Target, an aryl-alcohol dehydrogenase-like predicted oxidoreductase from Actinomycetes: MRTGKVRYLGVSNYGGWQLMKALAVSDAHNYQRFVSNQIYYSLESRDSEYDLIPASIDQGLGVMVWSPLAGGLLTGKYRRSEKAPEGTRRVDERWQEPPVRDPDRLYDTVEVLVGVAEGRGVSPAQVALAYLLRKPGVTSLVIGARKDDQLADNLGVADLTLNDEEFAALDKISRPELIYPYWHQAHFAVDRLGPGDHALLDQYVAA

Starting antibody Fv: VH: EVQLVESGGGLVQPGGSLRLSCAASGFSLSVRAIHWVRQAPGKGLEWVASIWDIVGLTSYADSVKGRFTISADTSKNTAYLQMNSLRAEDTAVYYCARLFERGKMYWGQGTLVTVSS VL: DIQMTQSPSSLSASVGDRVTITCRASQSGGYPLAWYQQKPGKAPKLLIYSNTKLESGVPSRFSGSRSGTDFTLTISSLQPEDFATYYCQQQNLWNNTFGQGTKVEIK

Modelled complex:
Amino acid sequence: MRTGKVRYLGVSNYGGWQLMKALAVSDAHNYQRFVSNQIYYSLESRDSEYDLIPASIDQGLGVMVWSPLAGGLLTGKYRRSEKAPEGTRRVDERWQEPPVRDPDRLYDTVEVLVGVAEGRGVSPAQVALAYLLRKPGVTSLVIGARKDDQLADNLGVADLTLNDEEFAALDKISRPELIYPYWHQAHFAVDRLGPGDHALLDQYVAA
Amino acid sequence: EVQLVESGGGLVQPGGSLRLSCAASGFSLSVRAIHWVRQAPGKGLEWVASIWDIVGLTSYADSVKGRFTISADTSKNTAYLQMNSLRAEDTAVYYCARLFERGKMYWGQGTLVTVSS
Amino acid sequence: DIQMTQSPSSLSASVGDRVTITCRASQSGGYPLAWYQQKPGKAPKLLIYSNTKLESGVPSRFSGSRSGTDFTLTISSLQPEDFATYYCQQQNLWNNTFGQGTKVEIK
């Protein structure tokens, strides 16, 4: 008798090739496929757009996002003009998240984030979450519970929809540089792209 | 303290040109949207143009599109409104303004532009 | 573009009266609305921002409310210093749309 409980399976923190290998092994052995992929994704770090998000879209996986506010960097409380000098607690001791690779892009992104929030009369955190919920493939966001007053504010994001101009401003200022092979694909192989590839490359392809 | 100071208003003939300045202090002009709003004598407030330099955004009201150009000089922390092909209906007090915090608009004192023969 | 239709264009009222001014947006945009008071020869003064929030130093007799695309400024008990022209403003990053204004005159 083939009876068992249906369960939702997920993975986290895989590379794109490891994700595809795990799915192929499941398919080859008739194992139950996982249905979700939990990833680090934020306006500060969009590296998951290179392969993890395209692969998740291609394979019909749900994308669950952790640290969507980059450990608080995307709340508006950290600003370039208020950054402490070298040797401060923030520089040396506070990173439990992945390192910021491009601080100038981060702080430019934060200024645009704050500007959008000012124009809407909402918090920068709500805008950052609303941005991610508009991105292709994103299913859900995981938000920290120790921020009870921030949690109430963040729940207001369900009523916030960015317009095209707001979304484009955030998308442009936070856009990662393309790396090989994606810059080659964007210029020379556009006619060979599937739906998952378009989630990455449409923002770079000229009309 | 955030301040916006307009200057460059004056009397100009129809078809002439004038450049308004908005000097900002207390914040970096390039990282925020700056707006020009005008009020003709006895009339209501009319948005004219906006610039948000860090994202490369400019926008214009239909009434001034093609005649007015908004720009910014970050080294002087100053926005400009270049007004060309001026018409009598462009006579107004011109304010520059900036959003701050959660939806507050801060205004300068205004500068008068009079377009008359 | 969102248009703001403000009504009435003028009104006369006595000191102590309750005054209501309405702005209607042509479509729902989710953008905050502000209310301004302007006296002759002066720049506009912010009264209400973010639909309902009272600006610092503004008397509590002023209040703002929203129902869908309809926004209301209420003066609960009109004072002599309150006769002025009032404007609503729908705020946006790219543009700002103002109502036509309401002139409040004391009888």

The site was mostly helical and acidic, spanning D108 to R120 and E165 to I173, with R79, G121 and N163 in loops. Antibody residues are marked VH or VL and numbered sequentially along each chain; unmarked residues are the target's. All structures and binding effects here were computed, not measured.

Round 1 tried VH R102G + VL Y31L. VH R102, in CDR-H3, had packed against G121 and hydrogen-bonded to its backbone, while VL Y31, in CDR-L1, lay against R120 and hydrogen-bonded to N163. The variant was predicted to be better able to bind and became the running best. The leucine kept the R120 packing, and the glycine only grazed E118. Lost hydrogen bonds hardly explain a gain, though removing a positive charge near R120 may have helped.

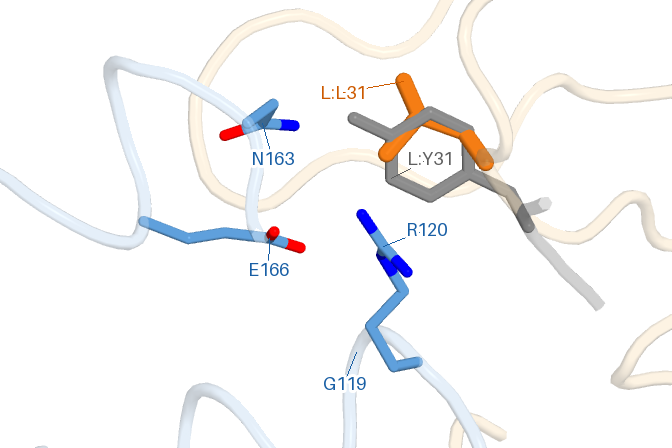
VL Y31L near G119, R120, N163 and E166, with the old side chain gray, the new one orange and target residues blue. The close-ups each come from a single predicted structure, whose polar contacts are dashed; the text follows the consensus of the predictions, so the two can differ.

Round 2 tried VH R32A + V55W + F100K and VL W94V. VH R32, in CDR-H1, had formed salt bridges with E111 and E118, and VH V55, in CDR-H2, had packed on V112 and A169. VH F100 skimmed E118, and VL W94, in CDR-L3, covered E165 and E166. Modelling suggested far poorer binding, with no reliable pose. Lost charge pairing and crowding by the new tryptophan were both plausible causes.

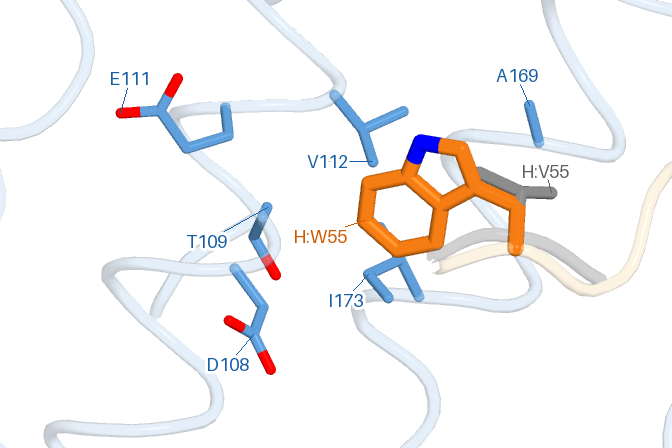
VH V55W, overlaid on the earlier design's pose, with D108, T109, E111, V112, A169 and I173.

Round 3 tried VH G56D + L99S. The CDR-H2 glycine had just reached K172, and the CDR-H3 leucine had rested on G119. Applied to the running best, the pair strongly disfavored predicted binding. The aspartate gained a salt bridge to K172, but the serine made no lasting contact, and VH R98 lost its salt bridge to E118. An exposed ion pair probably could not make up for a loosened CDR-H3.

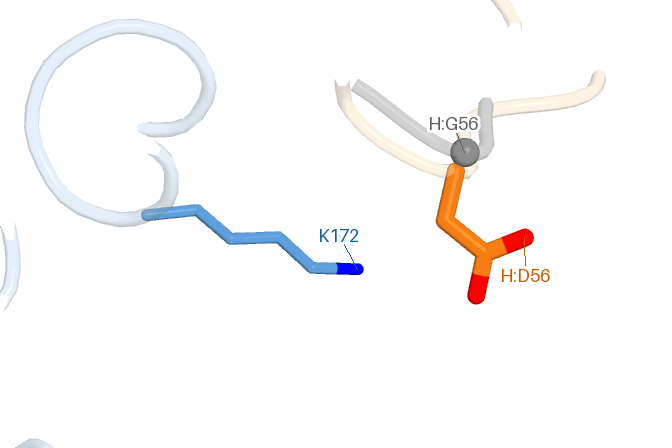
VH G56D beside K172.

Round 4 tried VH V31H + VL P32R, where the valine had packed on E111 and the proline on R120. Per the model, this probably impaired recognition. The histidine still touched E111, and the arginine hydrogen-bonded to the G119 backbone, but it also put a positive charge beside R120. That repulsion may have cost binding, as may the loss of VH R32's hydrogen bond to the E111 backbone.

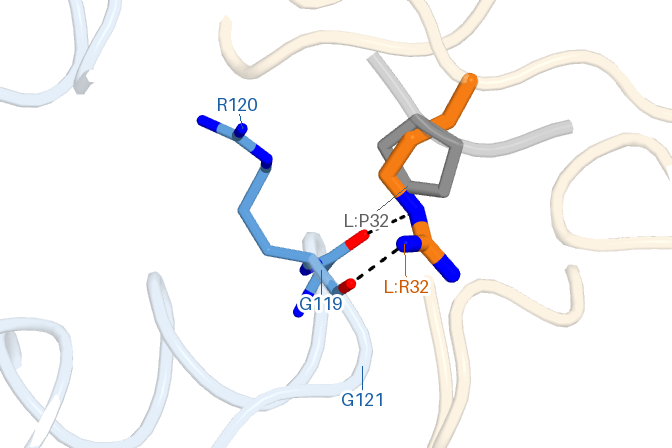
VL P32R with G119, R120 and G121.

Round 5 tried VH I54F + VL L93Y, which replaced side chains sitting against D108 and V116, respectively. The variant was predicted to be much less able to bind, and no convincing complex emerged. One or both rings may have been too large for the space against the helix.

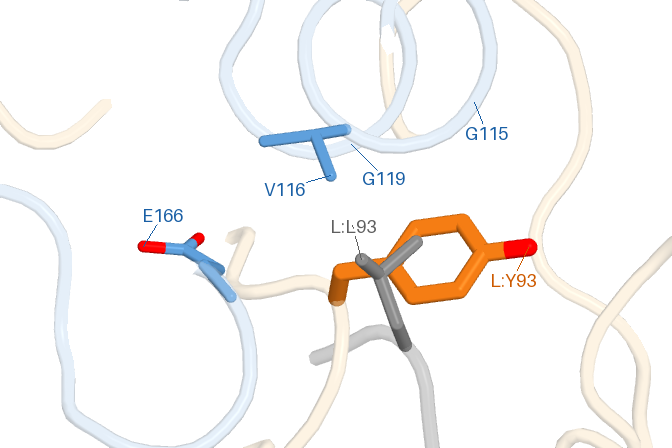
VL L93Y with G115, V116, G119 and E166.

Round 6 tried VH R98S + F100M + E101S and VL S50A. VH R98 had paired with E118, VH F100 and E101 had brushed that same residue, and VL S50, in CDR-L2, had brushed G121. The calculation suggested poorer binding. VH S101 gained a hydrogen bond to E118, but VH S98 lost contact, and VH R32 lost its hold on E111 and G115. The methionine stayed marginal and the alanine made no steady contact. Weakened charge pairing seemed the likeliest explanation.

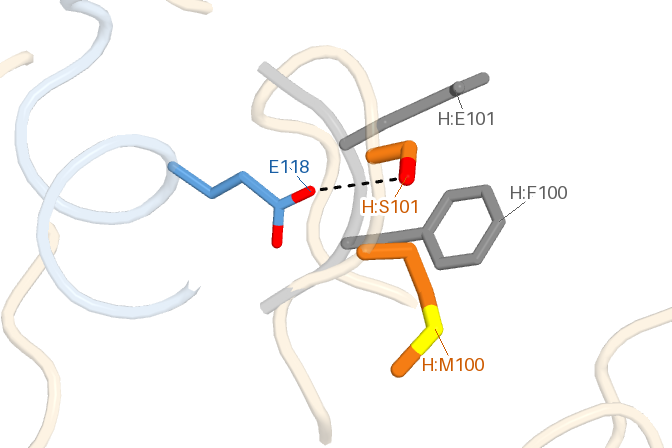
VH E101S + F100M near E118.

Round 7 tried VL W94F alone, at the tryptophan covering E165 and E166. It was about binding-neutral in the prediction and was not kept. The phenylalanine packed only on E165, while VH V55 picked up I173, VH L57 picked up A169 and VH V31 left E111. A smaller aromatic ring apparently sufficed.

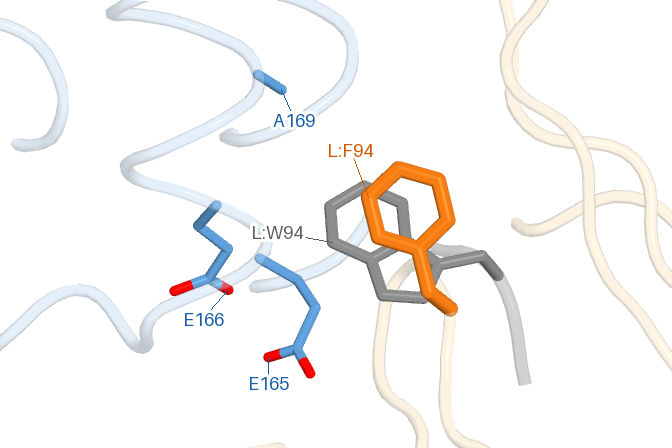
VL W94F with E165, E166 and A169.

Round 8 tried VH G103V + VL G29S. VH G103 had made a backbone-to-backbone hydrogen bond with E118, and VL G29 had lightly touched R120. Per the model, recognition was probably severely impaired, and the binder could not be placed reliably. A branched side chain might have obstructed the close backbone approach to E118, though either glycine could have been needed for loop shape.

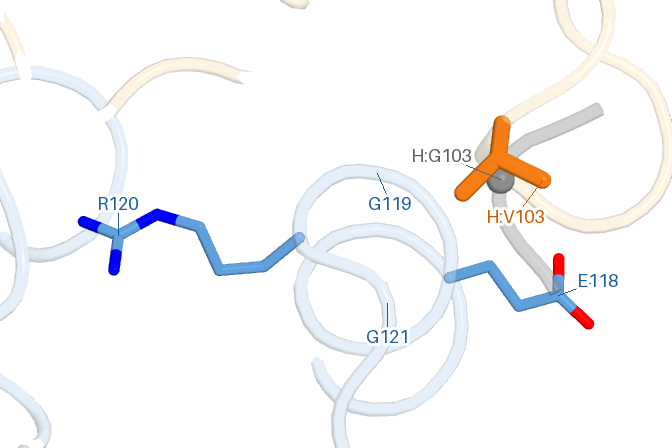
VH G103V with E118, G119, R120 and G121.

Round 9 tried VH W52L + L99F and VL P32E + S50F. VH W52, in CDR-H2, had spanned V112, G115 and V116. VH L99 lay on G119, VL P32 lay on R120, and VL S50 skimmed G121. This variant was expected to be far less able to bind and had no dependable pose. Losing the broad indole over a nonpolar patch was one candidate cause, but the four substitutions could not be separated.

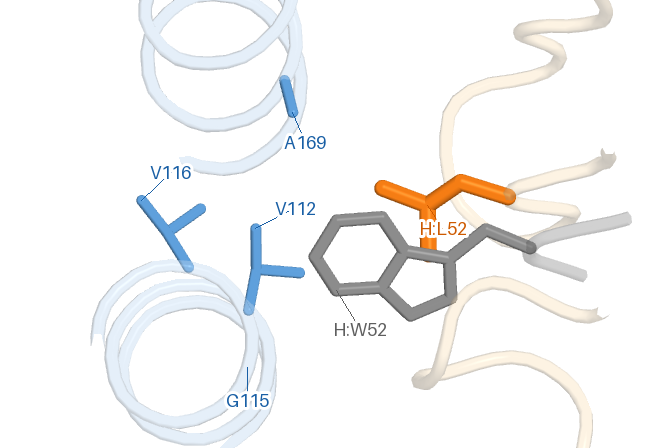
VH W52L with V112, G115, V116 and A169.

Round 10 tried VH F100Y, where the phenylalanine had only glanced off E118. Modelling suggested essentially unchanged binding, so the running best stood. The tyrosine was equally peripheral, and its hydroxyl evidently found no target partner.

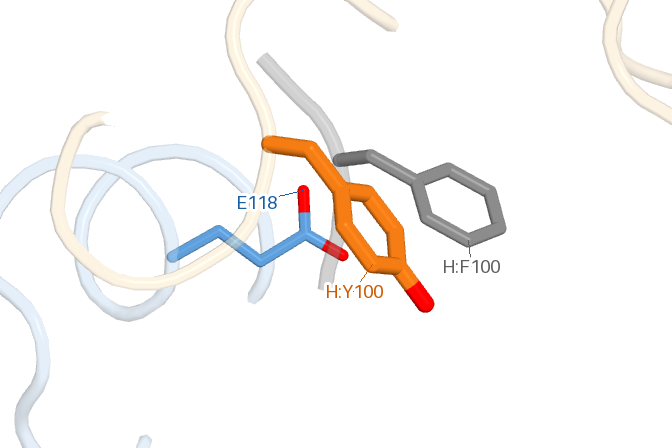
VH F100Y near E118.

Round 11 tried VH V31L + L57V + F100L and VL W94F. VH V31 had packed on E111, VH L57 had no steady contact, VH F100 grazed E118, and VL W94 covered E165 and E166. Applied together, they favored predicted binding and gave a new running best. VL F94 now reached A169 as well as both glutamates, while the VH contacts at the changed positions stayed much the same. Since VL W94F alone had been neutral, the gain presumably needed at least one VH substitution.

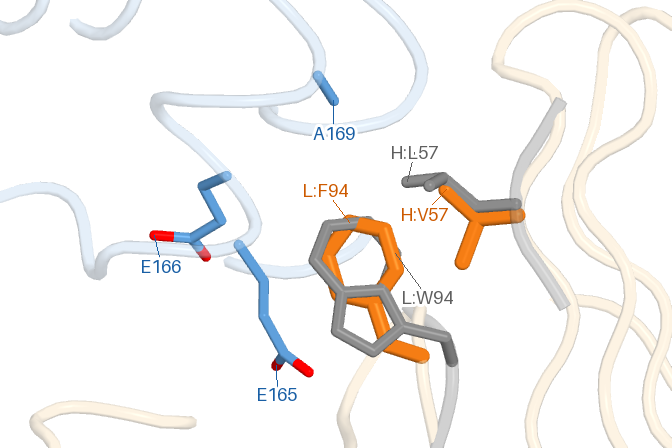
VL W94F and VH L57V, with E165, E166 and A169.

Round 12 tried VH R32Y + L100I. The arginine had bridged E111 and E118, despite the like charge of nearby R79, and the leucine had only brushed E118. The model indicated greatly impaired recognition. The tyrosine hydrogen-bonded to E111, but both salt bridges went, as did the one from VH R98 to E118. The isoleucine remained marginal, so the likelier problem was a neutral side chain facing two carboxylates.

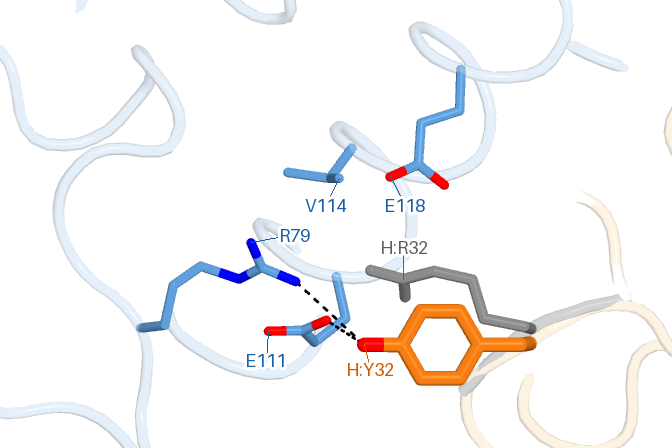
VH R32Y with R79, E111, V114 and E118.

Round 13 tried VH E101P, at a glutamate in slight contact with E118. The variant was predicted to be about as able to bind and was not carried forward. The proline packed on E118, but neither that nor removing a negative charge brought a clear benefit.

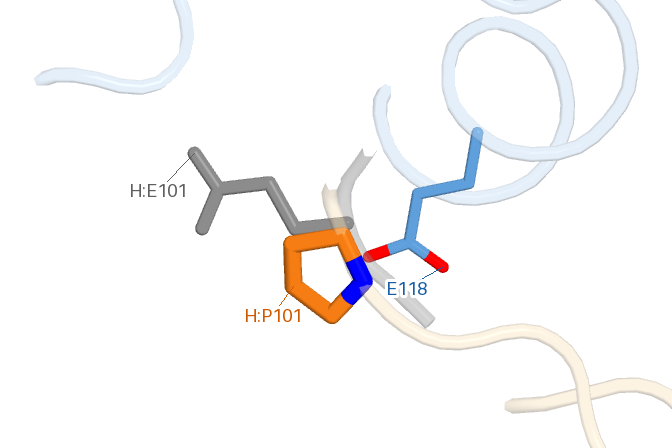
VH E101P beside E118.

Round 14 tried VL N92Y, at a CDR-L3 asparagine that had scarcely reached E165. The calculation suggested little change in binding, and the asparagine stayed. The tyrosine hydrogen-bonded to N163 and E165 and packed on both of them and on E166. These additions did not explain the flat result, although exposed polar contacts often do little more than replace water.

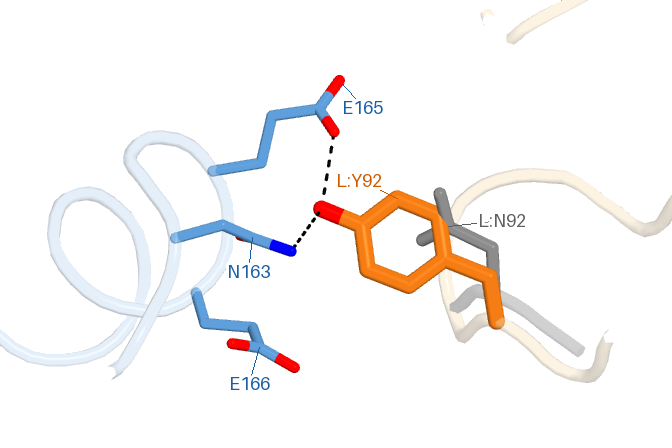
VL N92Y with N163, E165 and E166.

Round 15 tried VH L99F alone. In the running best, that leucine made only faint contact with E118 and G119. The substitution favored predicted binding and was kept. The phenylalanine packed against both residues, and VH R32 gained packing on V114 and E118. Glycine leaves its backbone exposed, so G119 probably offered a good surface for a flat ring. This also suggested that the trouble in round 9 lay with the accompanying substitutions.

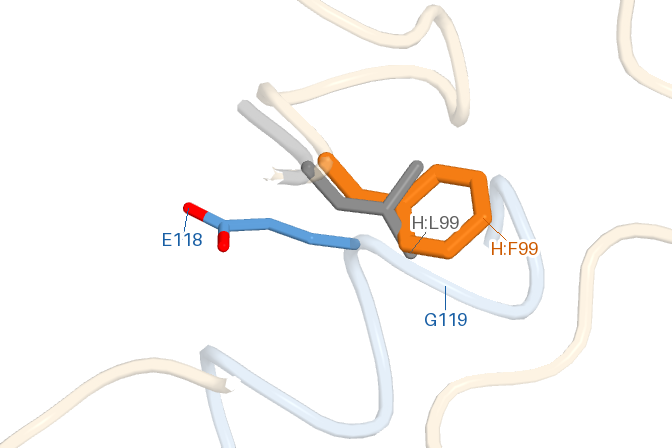
VH L99F with E118 and G119.

Round 16 tried VH R32S. The arginine had salt-bridged E111 and E118, hydrogen-bonded to the E111 backbone and packed on V114, G115 and E118. Per the model, recognition was probably drastically impaired, with no trustworthy pose left. Serine presumably lacked both the charge and the reach, which fitted the poor predictions for the variants carrying alanine or tyrosine here.

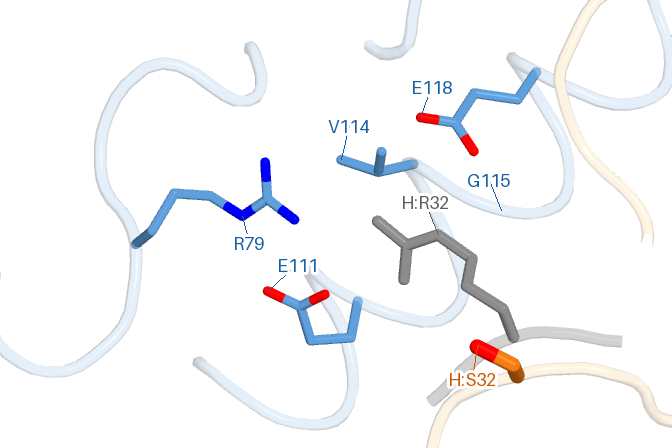
VH R32S with R79, E111, V114, G115 and E118.

The overall best was the round 15 design, carrying VH V31L + L57V + L99F + F100L + R102G and VL Y31L + W94F. It was predicted to bind far better than the start, with a confidently modelled interface.

Final sequence: VH: EVQLVESGGGLVQPGGSLRLSCAASGFSLSLRAIHWVRQAPGKGLEWVASIWDIVGVTSYADSVKGRFTISADTSKNTAYLQMNSLRAEDTAVYYCARFLEGGKMYWGQGTLVTVSS VL: DIQMTQSPSSLSASVGDRVTITCRASQSGGLPLAWYQQKPGKAPKLLIYSNTKLESGVPSRFSGSRSGTDFTLTISSLQPEDFATYYCQQQNLFNNTFGQGTKVEIK

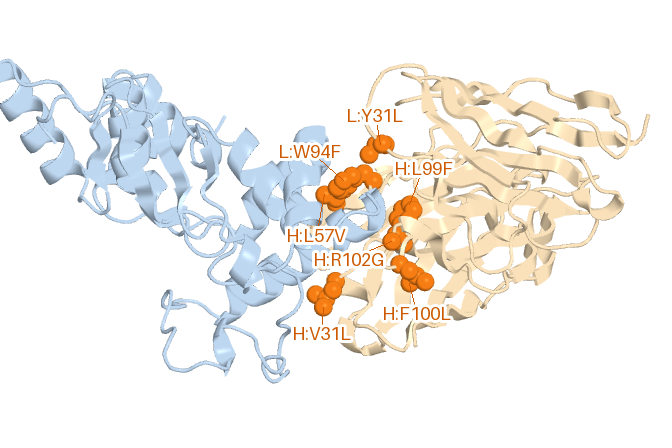
The final complex, with the target pale blue, the binder pale orange and side chains that differ from the start as orange spheres.

For this target, the predictions favored positive charge facing E111 and E118, above all arginine at VH 32, supported by VH R98. They also favored phenylalanine at VH 99, over E118 and G119. The rest of the preferred interface had VH W52 across V112, G115 and V116, medium aliphatic side chains at VH 54, VH 55 and VL 93, and VH G103 against the E118 backbone, although these were only changed in combinations. VL L31 and P32 lay against R120, and either tryptophan or phenylalanine at VL 94 suited E165 and E166.

VH 100, VH 101 and VL 92 tolerated the single substitutions tried, without predicted gain. The predictions argued against neutralizing either VH arginine and, less directly, against enlarging the closely packed aliphatic residues or placing positive charge beside R120. New polar contacts at the rim were no substitute for the charge pairs and packing along the central helix.